The target, an Hpt domain-containing protein from Pinisolibacter, poses a problem of mixed chemistry: its helices present nonpolar side chains among glutamines, acids and arginines. An antibody Fv must cover the greasy patches while leaving nearby polar groups with partners or access to water. All structures and binding effects here come from computation, not measurement.

Target: MNMIGVERTSGNGSDATTGFAAVGREPAPIDLIHLARQTFGSSDLERDVLTLFVQQGAGLARRIAEAANATERGEIAHRLKGSAFAVGAVRVGRLAQALESATATVEIRGLTTDLAQAVDEVERFVASLLAPAA

Starting Fv: VH: EVKLQQSGAELVKPGASVKLSCTASGFSYRYSSMHWVKQRPGQGLEWIGRIYPYFGVTKYDPKFQGKATITVDMYSNIAYLRLTSLTSEDTAVYYCGREDNLDFSFLWGAGTTVTVSS VL: DIELTQSPSSVPVTLGESVSISCRSSTSVPPIFGFDQLYWFLQRPGQSPQLLIYYASDRASGVSDRFSGSGSGTDFTLRISRVEAGDFGVYYCLQQGLKPSTFGSGTKLEIK

Computed backbone of the complex, before any changes:
Amino acid sequence: MNMIGVERTSGNGSDATTGFAAVGREPAPIDLIHLARQTFGSSDLERDVLTLFVQQGAGLARRIAEAANATERGEIAHRLKGSAFAVGAVRVGRLAQALESATATVEIRGLTTDLAQAVDEVERFVASLLAPAA
Amino acid sequence: EVKLQQSGAELVKPGASVKLSCTASGFSYRYSSMHWVKQRPGQGLEWIGRIYPYFGVTKYDPKFQGKATITVDMYSNIAYLRLTSLTSEDTAVYYCGREDNLDFSFLWGAGTTVTVSS
Amino acid sequence: DIELTQSPSSVPVTLGESVSISCRSSTSVPPIFGFDQLYWFLQRPGQSPQLLIYYASDRASGVSDRFSGSGSGTDFTLRISRVEAGDFGVYYCLQQGLKPSTFGSGTKLEIK
Repeated sequence: MNMIGVERTSGNGSDATTGFAAVGREPAPIDLIHLARQTFGSSDLERDVLTLFVQQGAGLARRIAEAANATERGEIAHRLKGSAFAVGAVRVGRLAQALESATATVEIRGLTTDLAQAVDEVERFVASLLAPAA
Repeated sequence: EVKLQQSGAELVKPGASVKLSCTASGFSYRYSSMHWVKQRPGQGLEWIGRIYPYFGVTKYDPKFQGKATITVDMYSNIAYLRLTSLTSEDTAVYYCGREDNLDFSFLWGAGTTVTVSS
Repeated sequence: DIELTQSPSSVPVTLGESVSISCRSSTSVPPIFGFDQLYWFLQRPGQSPQLLIYYASDRASGVSDRFSGSGSGTDFTLRISRVEAGDFGVYYCLQQGLKPSTFGSGTKLEIK
């Protein structure tokens, strides 16, 4: 079975922006159309990928906030960026991308706060999406 | 401090069923998965399956499909392993393990010995 | 049908020596989100297993820097430097990149 460990595409497509999504007003924390393309419409694979991203993404975000130095933070941020874009978590991906190169302490603090919020929004969205029908 | 407490030893007859429990304290299931692992006397570790309790997603090794059922009661924080149609091959120590993705830990219970005796 | 073969199956070691333990997968273990899904555990005699290494190379909290993990794909290695009495037991690798998750065959580290 092919896991979402799919290699990063060579193109840095931000098609979410062509769908007219404003910063802070994006329709959903996960671009489900993008995810469906990446998983070939397999609902089992989508469920697996979303579960793993939420589980590991929260940990990665915590490691970014606790990183001892810029090199460590940049490496973890790079990995979170790749996984976030792969599943369609565009805001998480963009925040991780900004953290990958951030150097100012105030900027890093603000970005890590925003990242924690973005990951929490994804987690809640995924939990709602995967919950059994009431 | 996070602790996993497993239920006591079981002596059961062939063909019976048993339900083992693993009580987790001091952590949230939201970012954890619970594993069940079998170890027959003098043998290595066999992965049975895993549940992501918050999402209700469960995965099994195909060898345990139909033999094992993994569940979690989120209100009591108890994970369960139900084994059915027991045979002598099911005599083993059964461990629960909690994998936590917030602190990158993988904690193990002390194990529950199941003895299937005719 | 995934097999994780550890070698050696058993190795006698003198205290203070260094040792390497191999975990080889029959199929390449894909990383998930860029992290190798390979874990190392130590099971001391009569005890539950204890996590040493996650993601192939990251040490678990409280684990001595005498333990280091490396590798990717089909070949993973655990290195133990300056072996101490508490290091004896059976070492297992676990992969979680391929389904089902699979434990390795085990490597027994014993006093020489």

Numbering runs sequentially along each chain. Binder residues are marked heavy or light, and all others are the target's. Each mutant is compared with the parent, the best design so far.

Problem: What does Y to R at heavy position 31, in CDR-H1, do?

Solution: The mutant underperforms in silico. The tyrosine lies against A58 and E123, whereas the arginine mutant has no reliable docking. A nearby acid is evidently not enough to justify a positive charge.

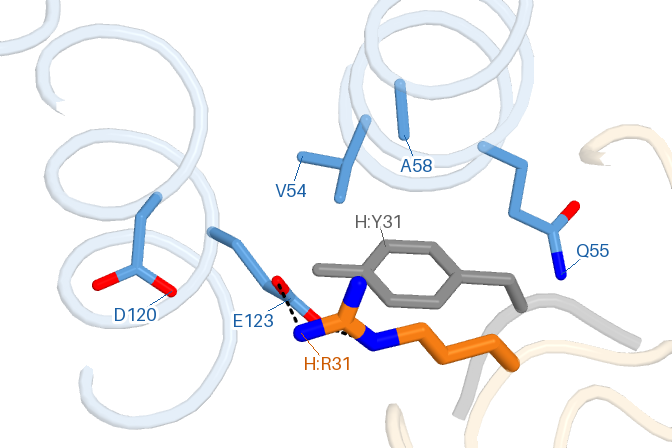
Heavy Y to R at position 31 near Q55, A58 and E123, with the old side chain gray, the new orange and target residues blue. Throughout, dashed lines are the polar contacts of just the one model drawn; a bond that most other predictions lack is treated as absent in the text.

Problem: How does F to L at light position 33, in CDR-L1, fare?

Solution: It is predicted to boost binding and becomes the parent. Leucine keeps the ring's contacts with L52, F53 and S83, gives up V87, and adds a backbone hydrogen bond to S83. Light D58 gains a salt bridge to R79, though some heavy-chain contacts lapse. The smaller side chain may let the loop settle differently.

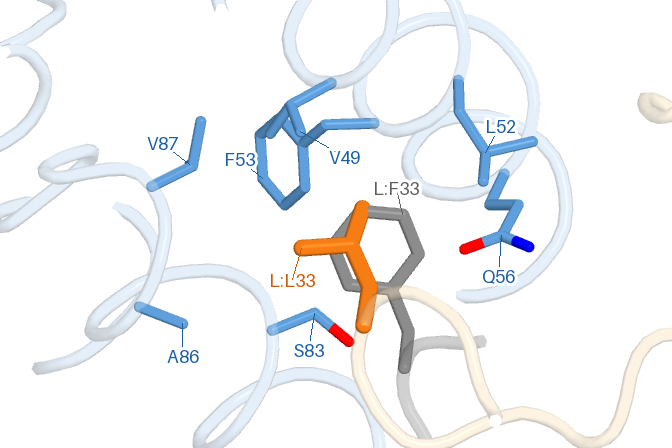
Light F to L at position 33 beside L52, F53, S83 and V87.

Problem: What follows from combining Y to N at heavy position 54, I to T at light 32 and Q to E at light 37?

Solution: The set is computed to be strongly unfavorable. In the parent, heavy Y54 meets A127, light I32 meets L52, and light Q37 grazes L52 and Q56. The mutant cannot be placed with confidence. Lost nonpolar surface is a plausible cause, but no single mutation is isolated.

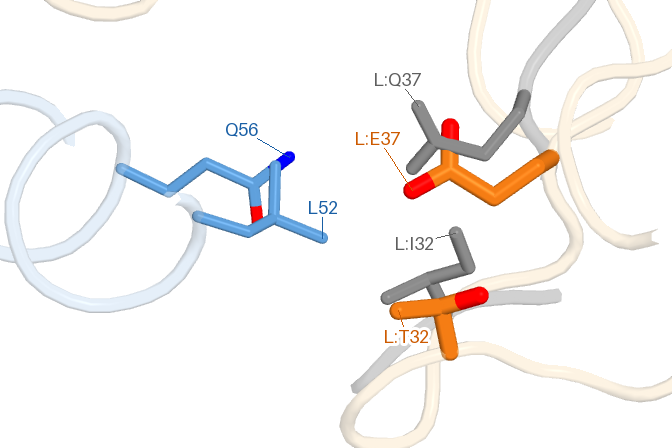
Light I to T at position 32 and Q to E at 37, with L52 and Q56.

Problem: What about F to R at heavy position 55, in CDR-H2?

Solution: Predicted binding falls sharply. Phenylalanine covers T51, V54, V126 and A127, and with arginine no dependable complex emerges. This largely nonpolar patch probably cannot compensate for burying a charge.

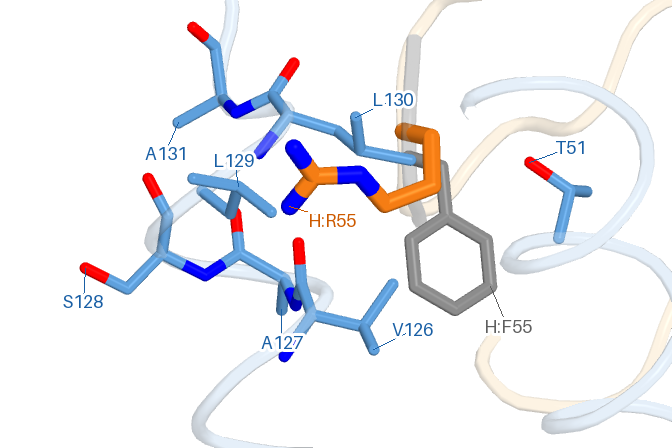
Heavy F to R at position 55, overlaid on the parent's pose near T51, V126 and A127.

Problem: What is the effect of I to S at light position 32?

Solution: The mutant greatly underperforms in silico. Isoleucine rests on L52, while serine leaves the binding mode uncertain. A small hydroxyl side chain likely makes poor cover for leucine, which may also bear on the earlier threonine mutant.

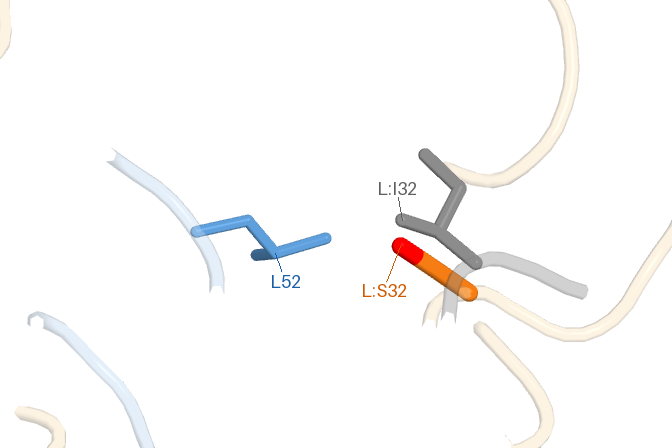
Light I to S at position 32 beside L52.

Problem: How do heavy Y to F at position 52, F to L at 55 and N to F at 101 fare together?

Solution: They are computed to be favorable, and all carry forward. Heavy F52 adds V54 to its contacts with T51 and Q55. Heavy L55 covers the same patch as before, and heavy F101, in CDR-H3, still meets Q55. Heavy S33 gains a hydrogen bond to Q55, while heavy R30 loses its bridge to D120. Better nonpolar fit may help, but the credit cannot be divided.

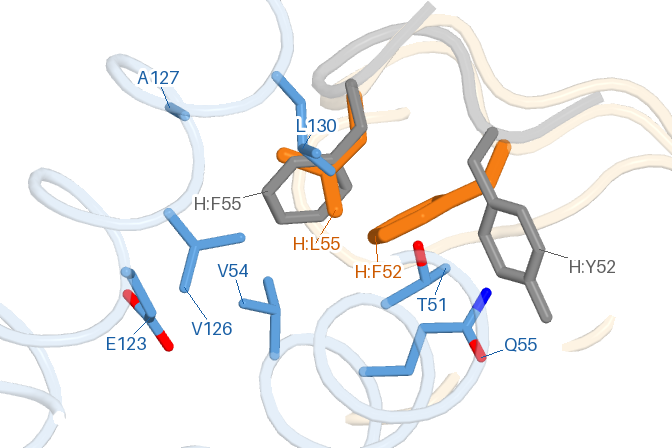
Heavy Y to F at position 52 and F to L at 55, with T51, V54, Q55 and V126.

Problem: What happens with F to S at light position 35?

Solution: It is predicted to diminish binding. The ring spans Q56, L60 and R79, but serine only brushes R79, presumably being too short to fill that space.

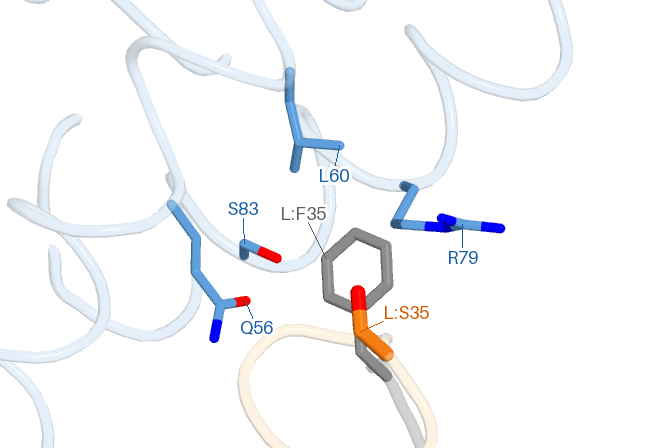
Light F to S at position 35 near Q56, L60 and R79.

Problem: What results from heavy Y to H at position 31, F to Y at 52 and L to F at 55?

Solution: Predicted binding is essentially unchanged, and the parent stays. Histidine preserves tyrosine's contacts, including its hydrogen bond to E123. Heavy Y52 lets go of V54, while heavy F55 reaches L130. These positions seem to accept related side chains, although opposing effects could cancel.

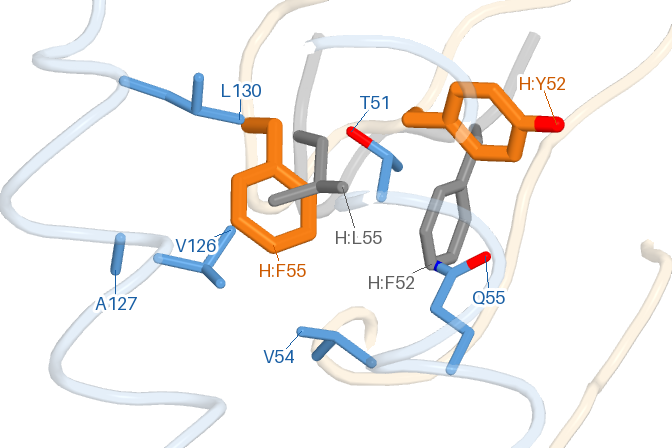
Heavy F to Y at position 52 and L to F at 55, with T51, V54 and L130.

Problem: What comes of F to M at heavy position 101, F to M at light 35 and D to P at light 58?

Solution: The trio is predicted to diminish binding severely. Heavy M101 still meets Q55, but light M35 loses L60 and R79, only skimming L52 and Q56. Proline, in CDR-L2, removes the salt bridge to R79. Losing both partners of that arginine may explain much of the cost.

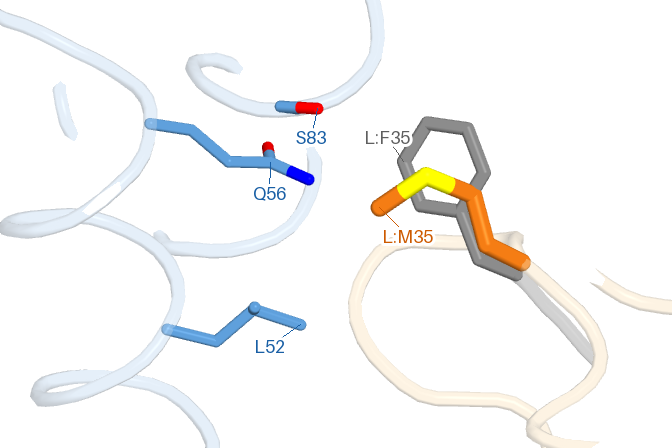
Light F to M at position 35 near L52, Q56 and S83, with the parent overlaid on the new pose.

Problem: How does L to H at light position 33 compare?

Solution: It is computed to be highly unfavorable. Leucine nestles against L52, F53 and S83, whereas histidine yields no trustworthy arrangement. A group both bulky and polar may be hard to bury here.

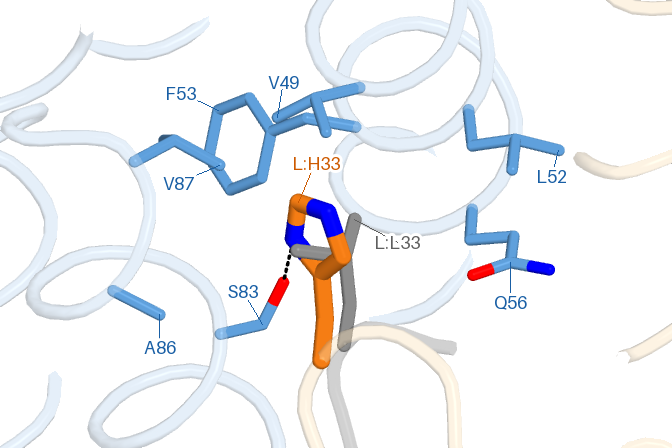
Light L to H at position 33 among L52, F53 and S83.

Problem: What does L to N at heavy position 102, in CDR-H3, do?

Solution: This mutant underperforms in silico. Leucine contacts A58, but asparagine shifts to G59 and R62, and heavy Y31 loses its hydrogen bond to E123. An amide probably suits alanine's methyl group less well.

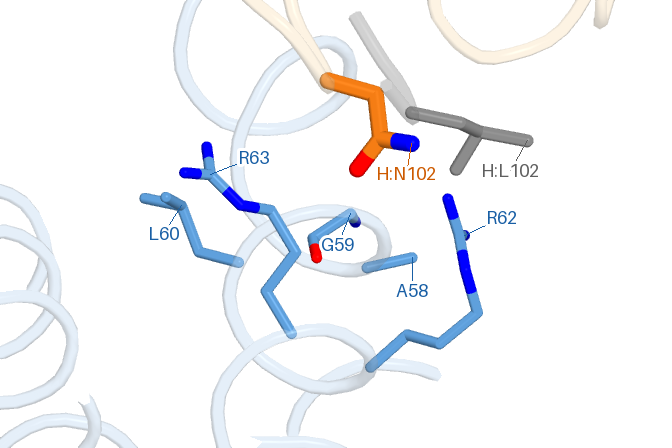
Heavy L to N at position 102 near A58, G59 and R62.

Problem: What is expected of G to R at heavy position 56, in CDR-H2?

Solution: It is predicted to boost binding greatly and is kept. Glycine makes no lasting contact, while arginine reaches P132 in a target loop. Heavy R30 regains its bridge to D120, though hydrogen bonds to Q55 and Q56 disappear elsewhere. Longer reach may help, but the contacts do not fully explain so large a gain.

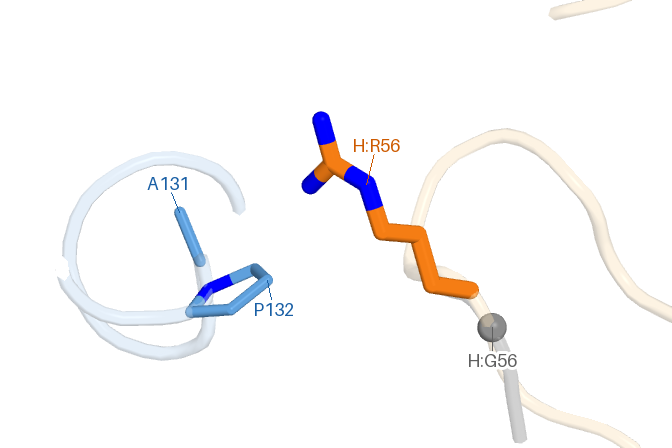
Heavy G to R at position 56 beside A131 and P132.

Problem: How does P to E at light position 30 fare?

Solution: The computed effect is neutral, so the parent stands. Proline only grazes G5, and glutamate finds no stable partner, suggesting a peripheral position.

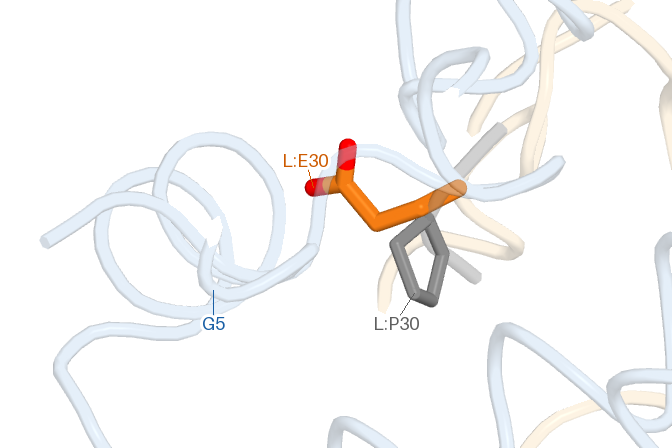
Light P to E at position 30 near G5.

Problem: What about P to T at light position 100, in CDR-L3?

Solution: The mutant outperforms in silico and becomes the parent. Neither residue consistently touches the target, but light L98 now meets D48 and light P30 meets M1. The benefit is probably indirect, perhaps through a change in loop shape.

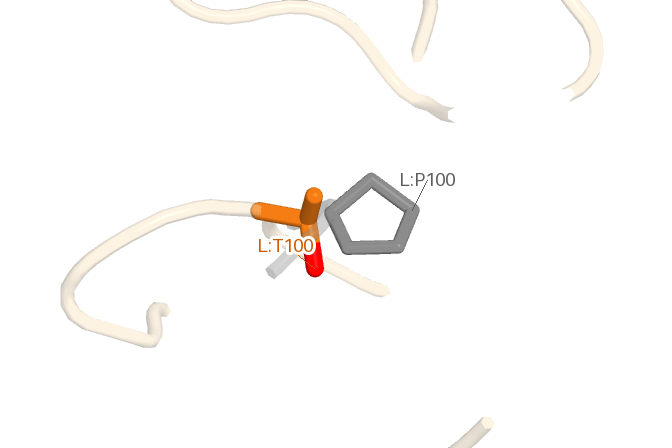
Light P to T at position 100, with no target residue close enough to draw.

Problem: What follows from Y to F at heavy position 54, L to S at light 33 and K to D at light 99?

Solution: Predicted binding holds about level, and the parent remains. Heavy F54 keeps V54 and A127 and adds E123. Serine gives up leucine's hold on I4, V49, L52, F53 and V87, and aspartate replaces a salt bridge to D48 with a like-charge encounter. The contacts do not explain why these losses are tolerated.

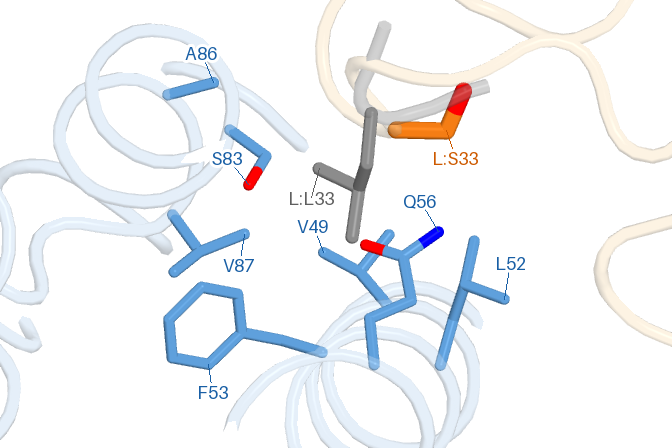
Light L to S at position 33 near V49, L52, F53 and V87.

Problem: How do Y to F at heavy position 31, K to L at heavy 59 and F to Y at light 35 perform?

Solution: Together they are computed to be unfavorable. Heavy F31 lacks the hydroxyl that bonds to E123, heavy L59 cannot form a salt bridge with D48, and light Y35 loses L60. Any of these losses could contribute.

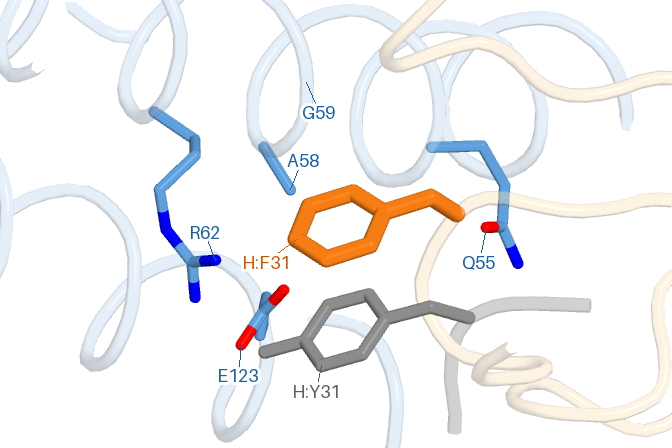
Heavy Y to F at position 31 near A58, G59 and E123.

Problem: What does F to N at heavy position 101 do?

Solution: It makes little difference in silico and is not kept. The ring leans on Q55, while asparagine only skims Q55, Q56 and G59. New hydrogen bonds, from heavy S33 to Q55 and light Q37 to Q56, may compensate.

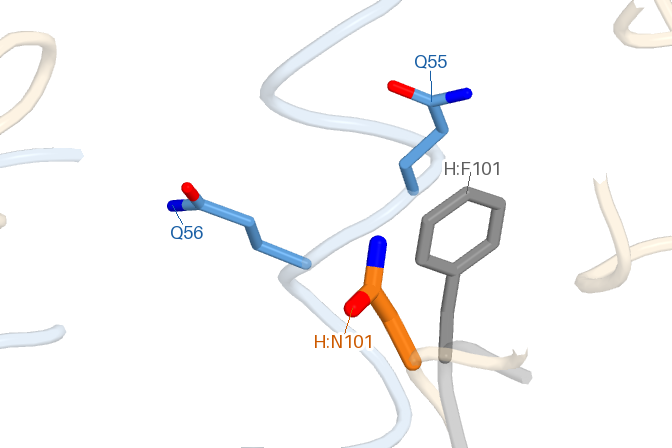
Heavy F to N at position 101 beside Q55 and Q56.

The best design carries heavy F52, L55, R56 and F101 with light L33 and T100. It far outperforms the starting Fv in silico, with a confidently modelled interface.

Final Fv: VH: EVKLQQSGAELVKPGASVKLSCTASGFSYRYSSMHWVKQRPGQGLEWIGRIFPYLRVTKYDPKFQGKATITVDMYSNIAYLRLTSLTSEDTAVYYCGREDFLDFSFLWGAGTTVTVSS VL: DIELTQSPSSVPVTLGESVSISCRSSTSVPPILGFDQLYWFLQRPGQSPQLLIYYASDRASGVSDRFSGSGSGTDFTLRISRVEAGDFGVYYCLQQGLKTSTFGSGTKLEIK

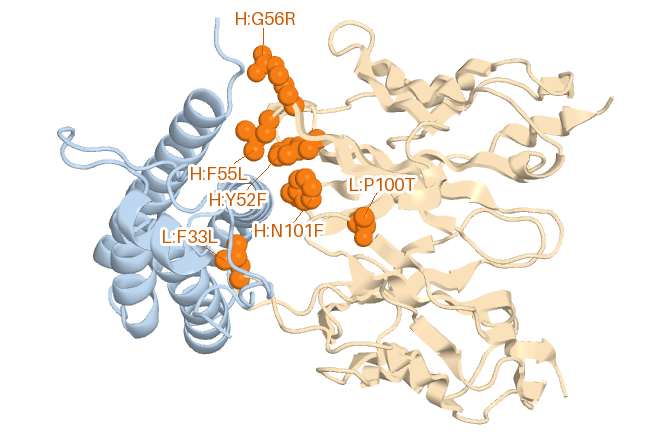
The final complex, with the target pale blue, the binder pale orange and side chains that differ from the start as orange spheres.

The predictions favor nonpolar cover for this target: leucine or phenylalanine at heavy 55 over V54 and V126, leucine at heavy 102 against A58, isoleucine at light 32 on L52, and phenylalanine at light 35 across L60 and R79. Light 33 does best with leucine, although serine is tolerated in one combination. Arginine at heavy 56 and threonine at light 100 are also favored, while heavy 101 and light 30 appear permissive.

On the polar side, the favored design has a hydrogen-bonding ring at heavy 31 for E123, and salt bridges from heavy R30 to D120 and E123, heavy K59 and light K99 to D48, and light D58 to R63 and R79, though none of these bridges is tested alone. The predictions argue against arginine at heavy 31 or 55, histidine at light 33, and small polar residues at light 32, light 35 or heavy 102.